Designing a minibinder for stage V sporulation protein AE

The target is stage V sporulation protein AE from Bacillota, possibly a single domain of it.

Target sequence: MAKKRVIVVTDGDGRAKAAARQAARNLGLHYIERSAGTPTLTSGAALAAMAKQAPVEPVIVMFDDHGKKGKGLGERALEEFAADPEIEIVGAVAVASNTKSDRPVTVDESVTKEGEVTGGPVGKSGSPEPPGHKRLEGDTVGILSRLEIPKIVGVGDLGKMDSQDAVEKGALITTRAIREILDEQQM

Starting binder sequence: SLEEELRDLIDNFHDDIEILRRHARNLRAEGEDDTDVQSFIALAHKWFRRDRAEILAAMEAAQ

Modelled complex:
Amino acid sequence: MAKKRVIVVTDGDGRAKAAARQAARNLGLHYIERSAGTPTLTSGAALAAMAKQAPVEPVIVMFDDHGKKGKGLGERALEEFAADPEIEIVGAVAVASNTKSDRPVTVDESVTKEGEVTGGPVGKSGSPEPPGHKRLEGDTVGILSRLEIPKIVGVGDLGKMDSQDAVEKGALITTRAIREILDEQQM
Amino acid sequence: SLEEELRDLIDNFHDDIEILRRHARNLRAEGEDDTDVQSFIALAHKWFRRDRAEILAAMEAAQ
């Protein structure tokens, strides 16, 4: 059964939307603009339908909860999206935030605000967490552990990170994180 | 606590519905189709009913 390959991004604000758009352009990928929002405003079923109609793979789709305790709209939409048997999530960009969450995620690597790949998590600014830390703290990231995603790349706040991910500079950190997933999946 | 989980669930539900309803109104004001957002609102109600029932059942079992 052929599945539509997707990259999930756990952010949805205006700066993240612009960064994802630029990264998709840089890499020749398709980004579902309607997936942006804080919180997510489009259902998982609708986002899956849009992803399946996209002209290229993988497709970039965003989910965001806006810092809620418990399950927010982003997490609920992602659960519905991932349950579609014709969707395959080949990687995730896990966005760090200052959200007080009890559900951090273990990342396979992160891209720092300097554009370097590191084996551990980063914080909101895109700086590496101290040695011994293995889990990235962020909004909507906890669900990623339950979805059997083969590659999870941590990043700081998309479109920001002390201006290092600014769209005016090419959204280079967002782009690098997505490229890390493409390389791992040989896409 | 289960009581805190229930309060959070109810508060989140009310916030979520208000946000989605506002989005639907904005779409209609722009002349856009809001069918997907109405379906999302229906799903949010369904999730709320299911999750509330689960919490209430857990509270009853703990007594």
């Amino acid at each position: 059964m052929a599945k539509k390959r997707v990259i999930v991004v756990t952010d949805g604000d205006g700066r993240a939307k612009a960064a994802a758009r630029q990264a998709a352009r840089n890499l020749g990928l398709h980004y579902i603009e309607r997936s942006a929002g804080t919180p997510t405003l489009t259902s998982g079923a609708a986002l899956a339908a849009m992803a399946k109609q996209a002209p290229v793979e993988p497709v970039i789709v965003m989910f965001d909860d806006h810092g809620k305790k418990g399950k927010g709209l982003g997490e609920r939409a992602l659960e519905e999206f991932a349950a579609d048997p014709e969707i395959e999530i080949v990687g995730a960009v896990a966005v760090a935030s200052n959200t007080k969450s009890d559900r951090p995620v273990t990342v396979d690597e992160s891209v720092t605000k300097e554009g370097e790949v590191t084996g551990g998590p980063v914080g909101k600014s895109g700086s590496p967490e101290p040695p011994g830390h293995k889990r990235l703290e962020g909004d909507t990231v906890g669900i990623l552990s339950r979805l059997e995603i083969p590659k999870i790349v941590g990043v700081g706040d998309l479109g920001k990170m002390d201006s290092q991910d600014a769209v005016e500079k090419g959204a280079l950190i967002t782009t690098r994180a997505i490229r890390e997933i493409l390389d791992e999946q040989q896409m | 606590s289960l009581e805190e989980e229930l309060r959070d669930l109810i508060d989140n539900f009310h916030d979520d519905i208000e946000i989605l309803r506002r989005h639907a109104r904005n779409l209609r004001a722009e002349g856009e189709d809001d069918t997907d957002v109405q379906s999302f609102i229906a799903l949010a109600h369904k999730w709320f009913r299911r999750d509330r029932a689960e919490i209430l059942a857990a509270m009853e079992a703990a007594q």

All structures and binding effects here are model predictions, so experiments might show something different.

Q: In the starting binder, Asp16 forms a salt bridge with target Lys68 and rests against target Leu73, while Asp51 pairs with target Arg76. Estimate whether Asp16Thr + Asp51Leu improves, impairs or maintains binding.

A: It likely impairs binding severely, and no reliable complex emerges. Removing carboxylates that face positive target residues is a plausible cause, though neither substitution is tested alone.

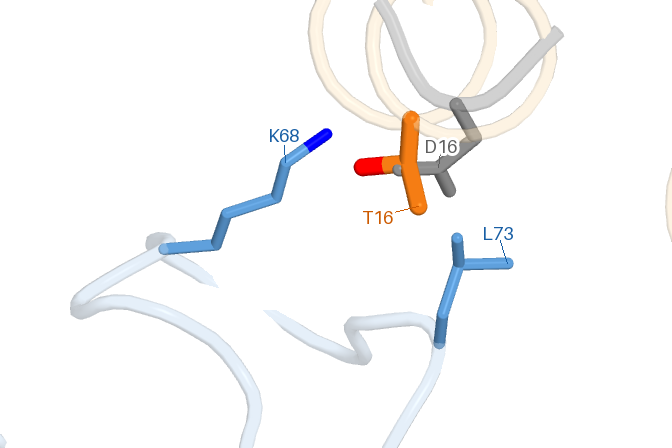
Asp16Thr laid onto the earlier pose near target Lys68 and Leu73, with the old side chain gray, the new one orange and target residues blue. In every panel, a dashed line is a polar contact in that particular model; the text goes by what most predictions agree on, which may be fewer bonds.

Q: Binder Ala44, on the second helix, has no consistent target contact. Does Ala44Val hurt binding?

A: No, predicted binding is essentially unchanged, and the starting design remains the incumbent. The valine only grazes target Leu73, apparently adding little.

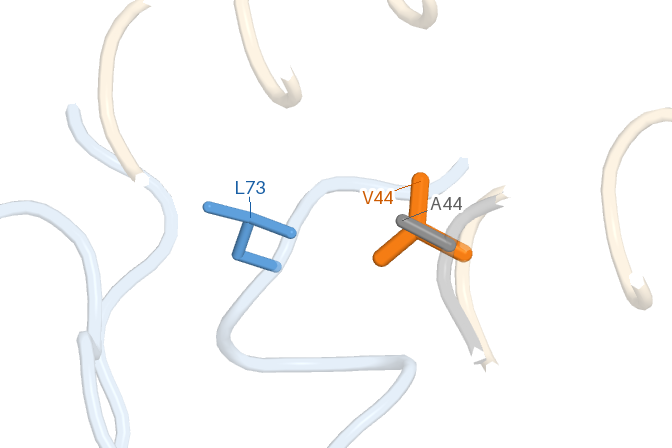
Ala44Val beside target Leu73.

Q: Binder Asp36 hydrogen-bonds to target Ser43 and touches target Ala46; binder Phe40 lies against target Leu41, Thr42, Ser43 and Leu73. Summarise the binding consequence of Asp36Leu + Phe40Tyr.

A: Predicted binding is reduced. The tyrosine keeps the ring's packing and adds a hydrogen bond to the backbone of target Leu73, but the leucine merely brushes target Arg34. Losing the bond to target Ser43 may outweigh the gain.

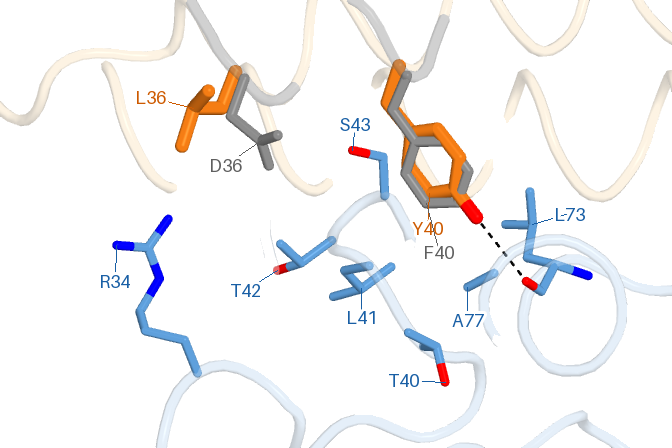
Phe40Tyr and Asp36Leu with target Arg34, Leu41, Ser43 and Leu73.

Q: Next to Asp36 and its bond to target Ser43, binder Val37 lightly touches target Leu41. Might Asp36Glu + Val37Trp be expected to bind more poorly?

A: Yes, much poorer binding is expected, with no dependable placement on the target. The longer acid may overshoot the serine, or the bulky tryptophan may not fit.

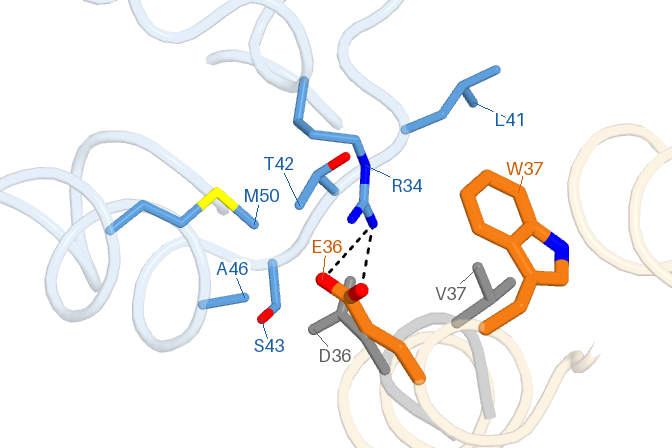
Asp36Glu and Val37Trp near target Leu41, Ser43 and Ala46.

Q: Binder Asp15, on the first helix, just reaches target Lys68. Estimate how Asp15Glu affects binding.

A: It likely maintains binding and is not kept. Glutamate makes the same faint contact with the same charge, so the extra length seems unimportant.

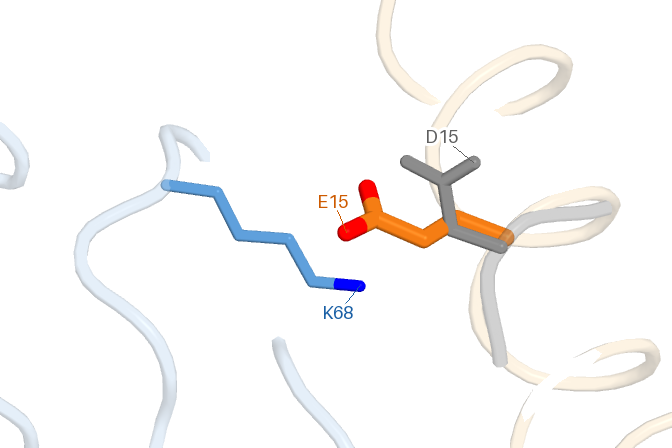
Asp15Glu beside target Lys68.

Q: Binder Asn12 sits against target Lys68, with hydrogen bonds involving backbone there and at target Lys69; binder His23 rests on target Leu41. Does Asn12Gln + His23Leu hurt binding?

A: Yes, it is predicted to hurt badly, leaving no credible bound arrangement. Bonds to a loop backbone need precise reach, which glutamine may spoil, but losing the histidine could matter as much.

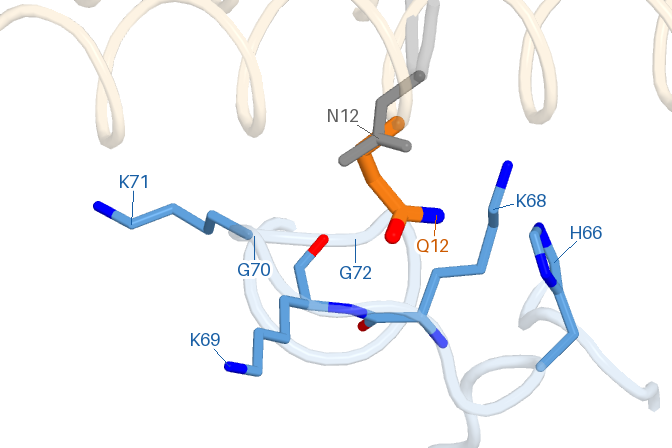
Asn12Gln at the target loop containing Lys68, Lys69 and Lys71.

Q: Binder Leu43, on the second helix, skims target Ser43 and Glu80. Summarise the binding consequence of Leu43Val.

A: Predicted binding is enhanced, and this design becomes the incumbent. The valine settles against target Glu80. Elsewhere, binder Asn12 bonds to the backbone of target Lys71, binder Phe40 reaches target Ala77, and binder Arg50 forms a salt bridge with target Glu79. The shorter side chain probably lets the helix seat more snugly.

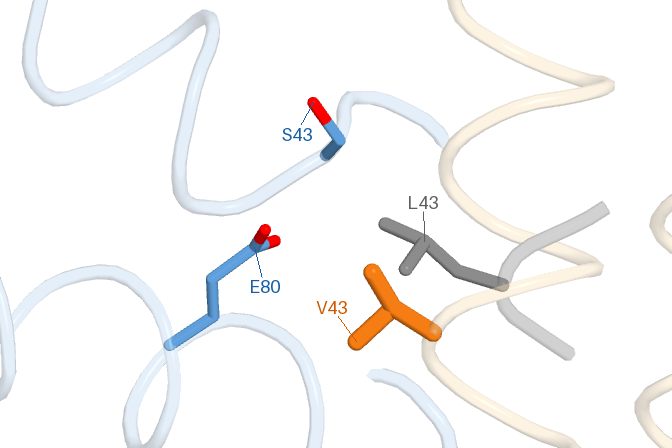
Leu43Val with target Ser43 and Glu80.

Q: With Val43 in place, binder Ala44 lightly touches target Arg76. Might Ala44Val now be expected to bind more poorly?

A: Yes, far poorer binding is expected. The valine again grazes target Leu73, but binder Asp36 trades its bonds to target Ser43 for a salt bridge with target Arg34, and binder Asn12 releases target Lys71. Since this substitution is neutral in the starting design, the newer fit seems to leave less room at position 44.

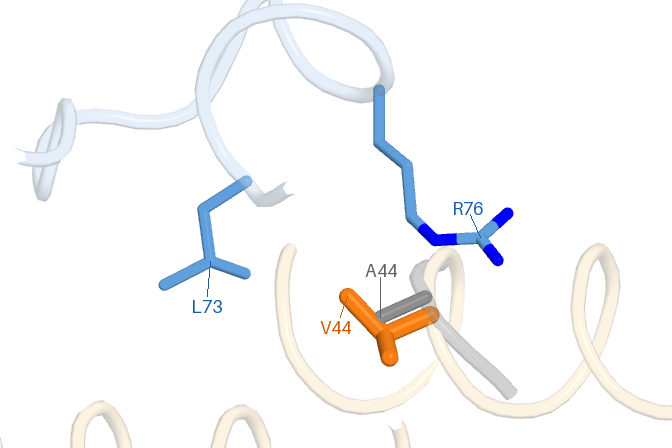
Ala44Val with target Leu73 and Arg76.

Q: In the incumbent, binder Asp15 still only brushes target Lys68. Estimate the effect of Asp15Tyr on binding.

A: It likely impairs binding. The ring lies against target His66 and Lys68, and some contacts appear elsewhere, including a bond from binder Asn12 to that histidine. However, Asn12 loses its hold on target Lys68 and Lys69, and binder Asp36 its bond to the backbone of target Ser43. Unlike glutamate, tyrosine removes the charge and may displace the loop contacts.

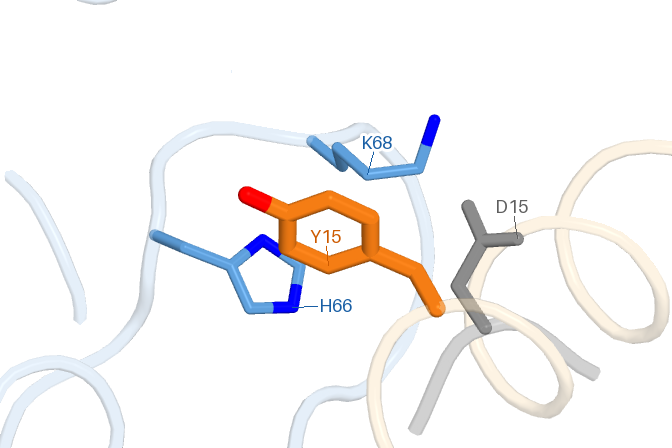
Asp15Tyr with target His66 and Lys68.

Q: Binder His23 leans on target Leu41. Does His23Arg hurt binding?

A: Yes, the predicted loss is large. Arginine still contacts the leucine but brings positive charge close to target Arg34. Repulsion may shift the binder, whose Asn12 loses target Lys71 and whose Val43 leaves target Glu80.

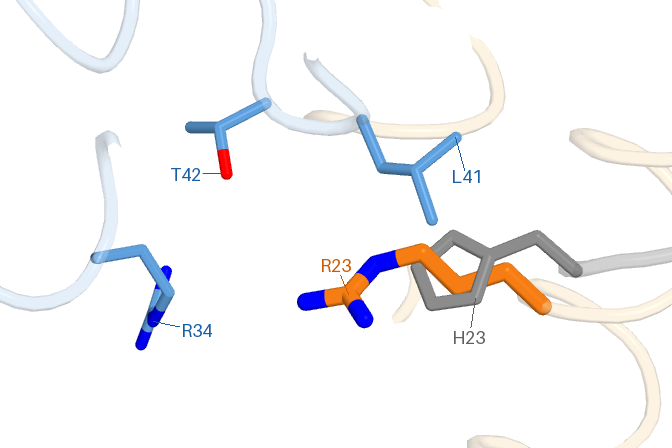
His23Arg near target Arg34, Leu41 and Thr42.

Q: Binder Asp16 pairs with target Lys68, and both touches target Leu73 and hydrogen-bonds to its backbone. Summarise the binding consequence of Asp16Ala.

A: Predicted binding is reduced. Alanine retains only the packing against the leucine, and binder Asp51 loses a salt bridge with target Lys71. This points to a useful role for the carboxylate, consistent with the earlier design containing Thr16.

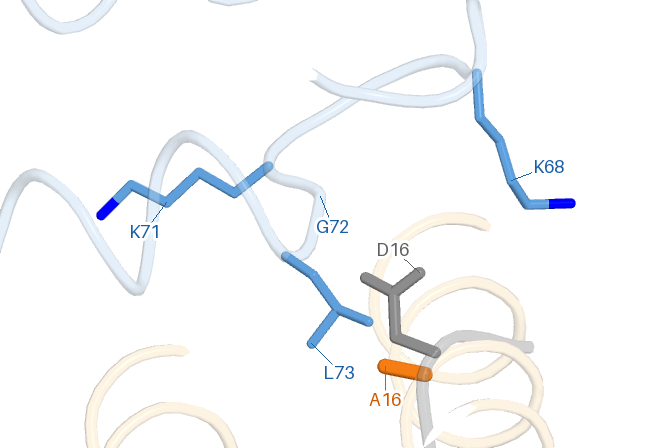
Asp16Ala with target Lys68, Lys71 and Leu73.

Q: Binder Leu20 rests against target Leu73, and binder Ala44 just meets target Arg76. Might Leu20Met + Ala44Phe be expected to bind more poorly?

A: Yes, it should bind far more poorly. Both new side chains contact target Leu73, and the phenylalanine also presses on target Arg76. The bonds to target Ser43 and Lys71 vanish, as with Ala44Val in this incumbent, so bulk at position 44 is the likelier cause, though methionine may contribute.

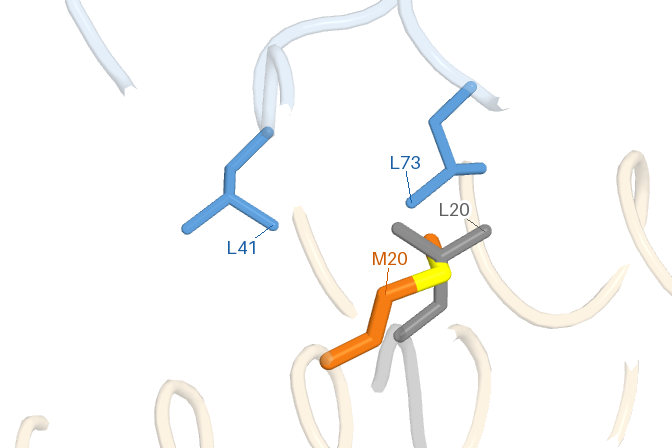
Leu20Met with target Leu41 and Leu73.

Q: Binder Val37 grazes target Leu41, and binder Trp47 lies against target Glu79. Estimate how Val37Ala + Trp47Ser affects binding.

A: It likely improves binding, and both substitutions enter the incumbent. Ala37 makes no lasting contact, while Ser47 hydrogen-bonds to target Arg76 and Glu79 and nestles against the arginine. A small hydroxyl group plausibly suits this charged patch, even though binder Asp51 now sits near the similarly charged target Glu79. Neither substitution can be credited alone.

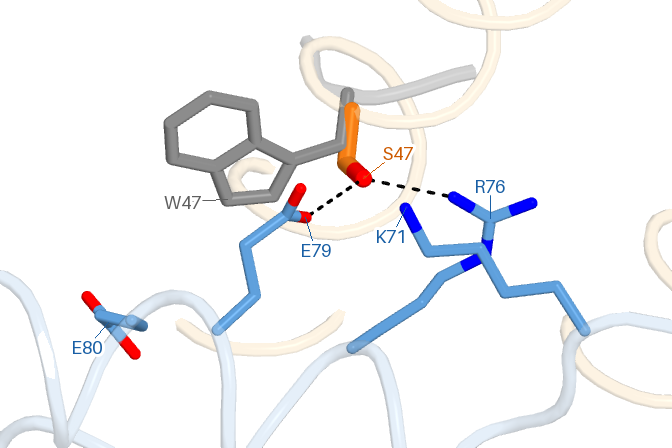
Trp47Ser with target Lys71, Arg76, Glu79 and Glu80.

Q: Binder Arg50 forms a salt bridge with target Glu79, and binder Glu54 faintly contacts target Arg146. Does Arg50Met + Glu54Ser hurt binding?

A: No, predicted binding is about the same, and the incumbent stays. Neither new residue holds a target contact, suggesting that this salt bridge contributes little overall.

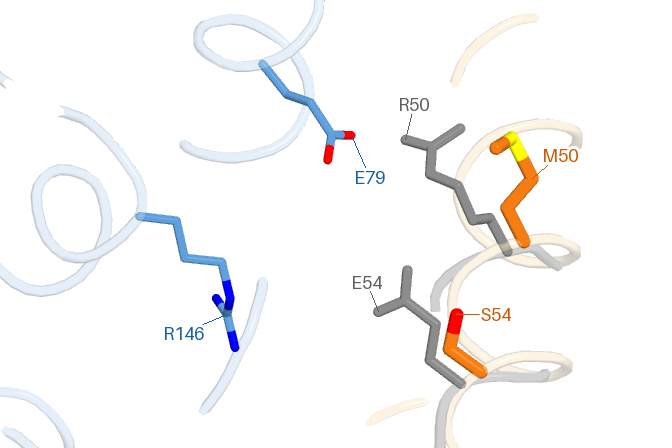
Arg50Met and Glu54Ser with target Glu79 and Arg146.

Q: Binder Glu5 has no regular target partner, while binder Asp36 sits against target Ser43, bonding to its side chain and backbone. Summarise the binding consequence of Glu5Leu + Asp36His.

A: Predicted binding is reduced. The leucine scarcely reaches target Asp102, the histidine bonds to target Arg34 instead of the serine, and binder Ser47 loses its bond to target Glu79. Giving up the serine is the probable cost, although Asp36 is never replaced alone.

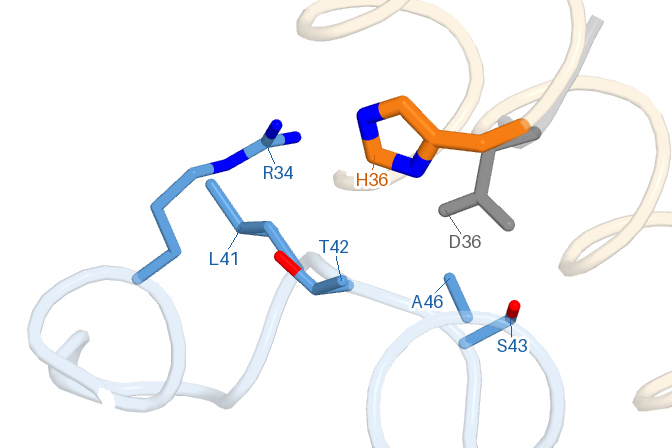
Asp36His with target Arg34, Ser43 and Ala46.

The best design overall carries Val37Ala + Leu43Val + Trp47Ser. It is predicted to bind far better than the starting design, with a confidently modelled interface.

Final binder sequence: SLEEELRDLIDNFHDDIEILRRHARNLRAEGEDDTDAQSFIAVAHKSFRRDRAEILAAMEAAQ

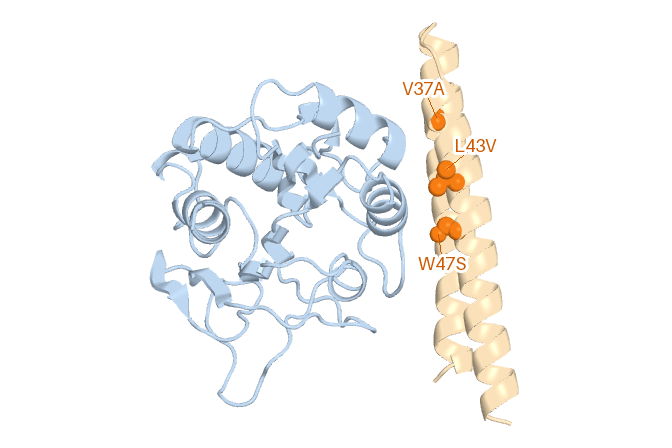
The final complex, with the target pale blue, the binder pale orange and the side chains that differ from the start as orange spheres.

The predictions favor a hydrophobic center surrounded by short polar side chains. Binder Phe40 covers target residues 40 to 43, Leu73 and Ala77, supported by binder Ile19 on target Pro39, Leu20 on target Leu73 and His23 on target Leu41. Around them, the favored binder residues are Asn12 at the target's Lys68–Lys69 loop, an acid at 15 near target Lys68, Asp16 at the backbone of target Leu73, Asp36 on target Ser43, and Asp51 by target Lys71 and Arg76.

On the binder's second helix, the predictions favor small residues: valine at 43, alanine at 44, and alanine at 37 together with serine at 47. They argue against bulk at 44 once Val43 is present, positive charge at 23, tyrosine at 15, removing the acid at 16, and designs that give up Asp36's bonds to target Ser43.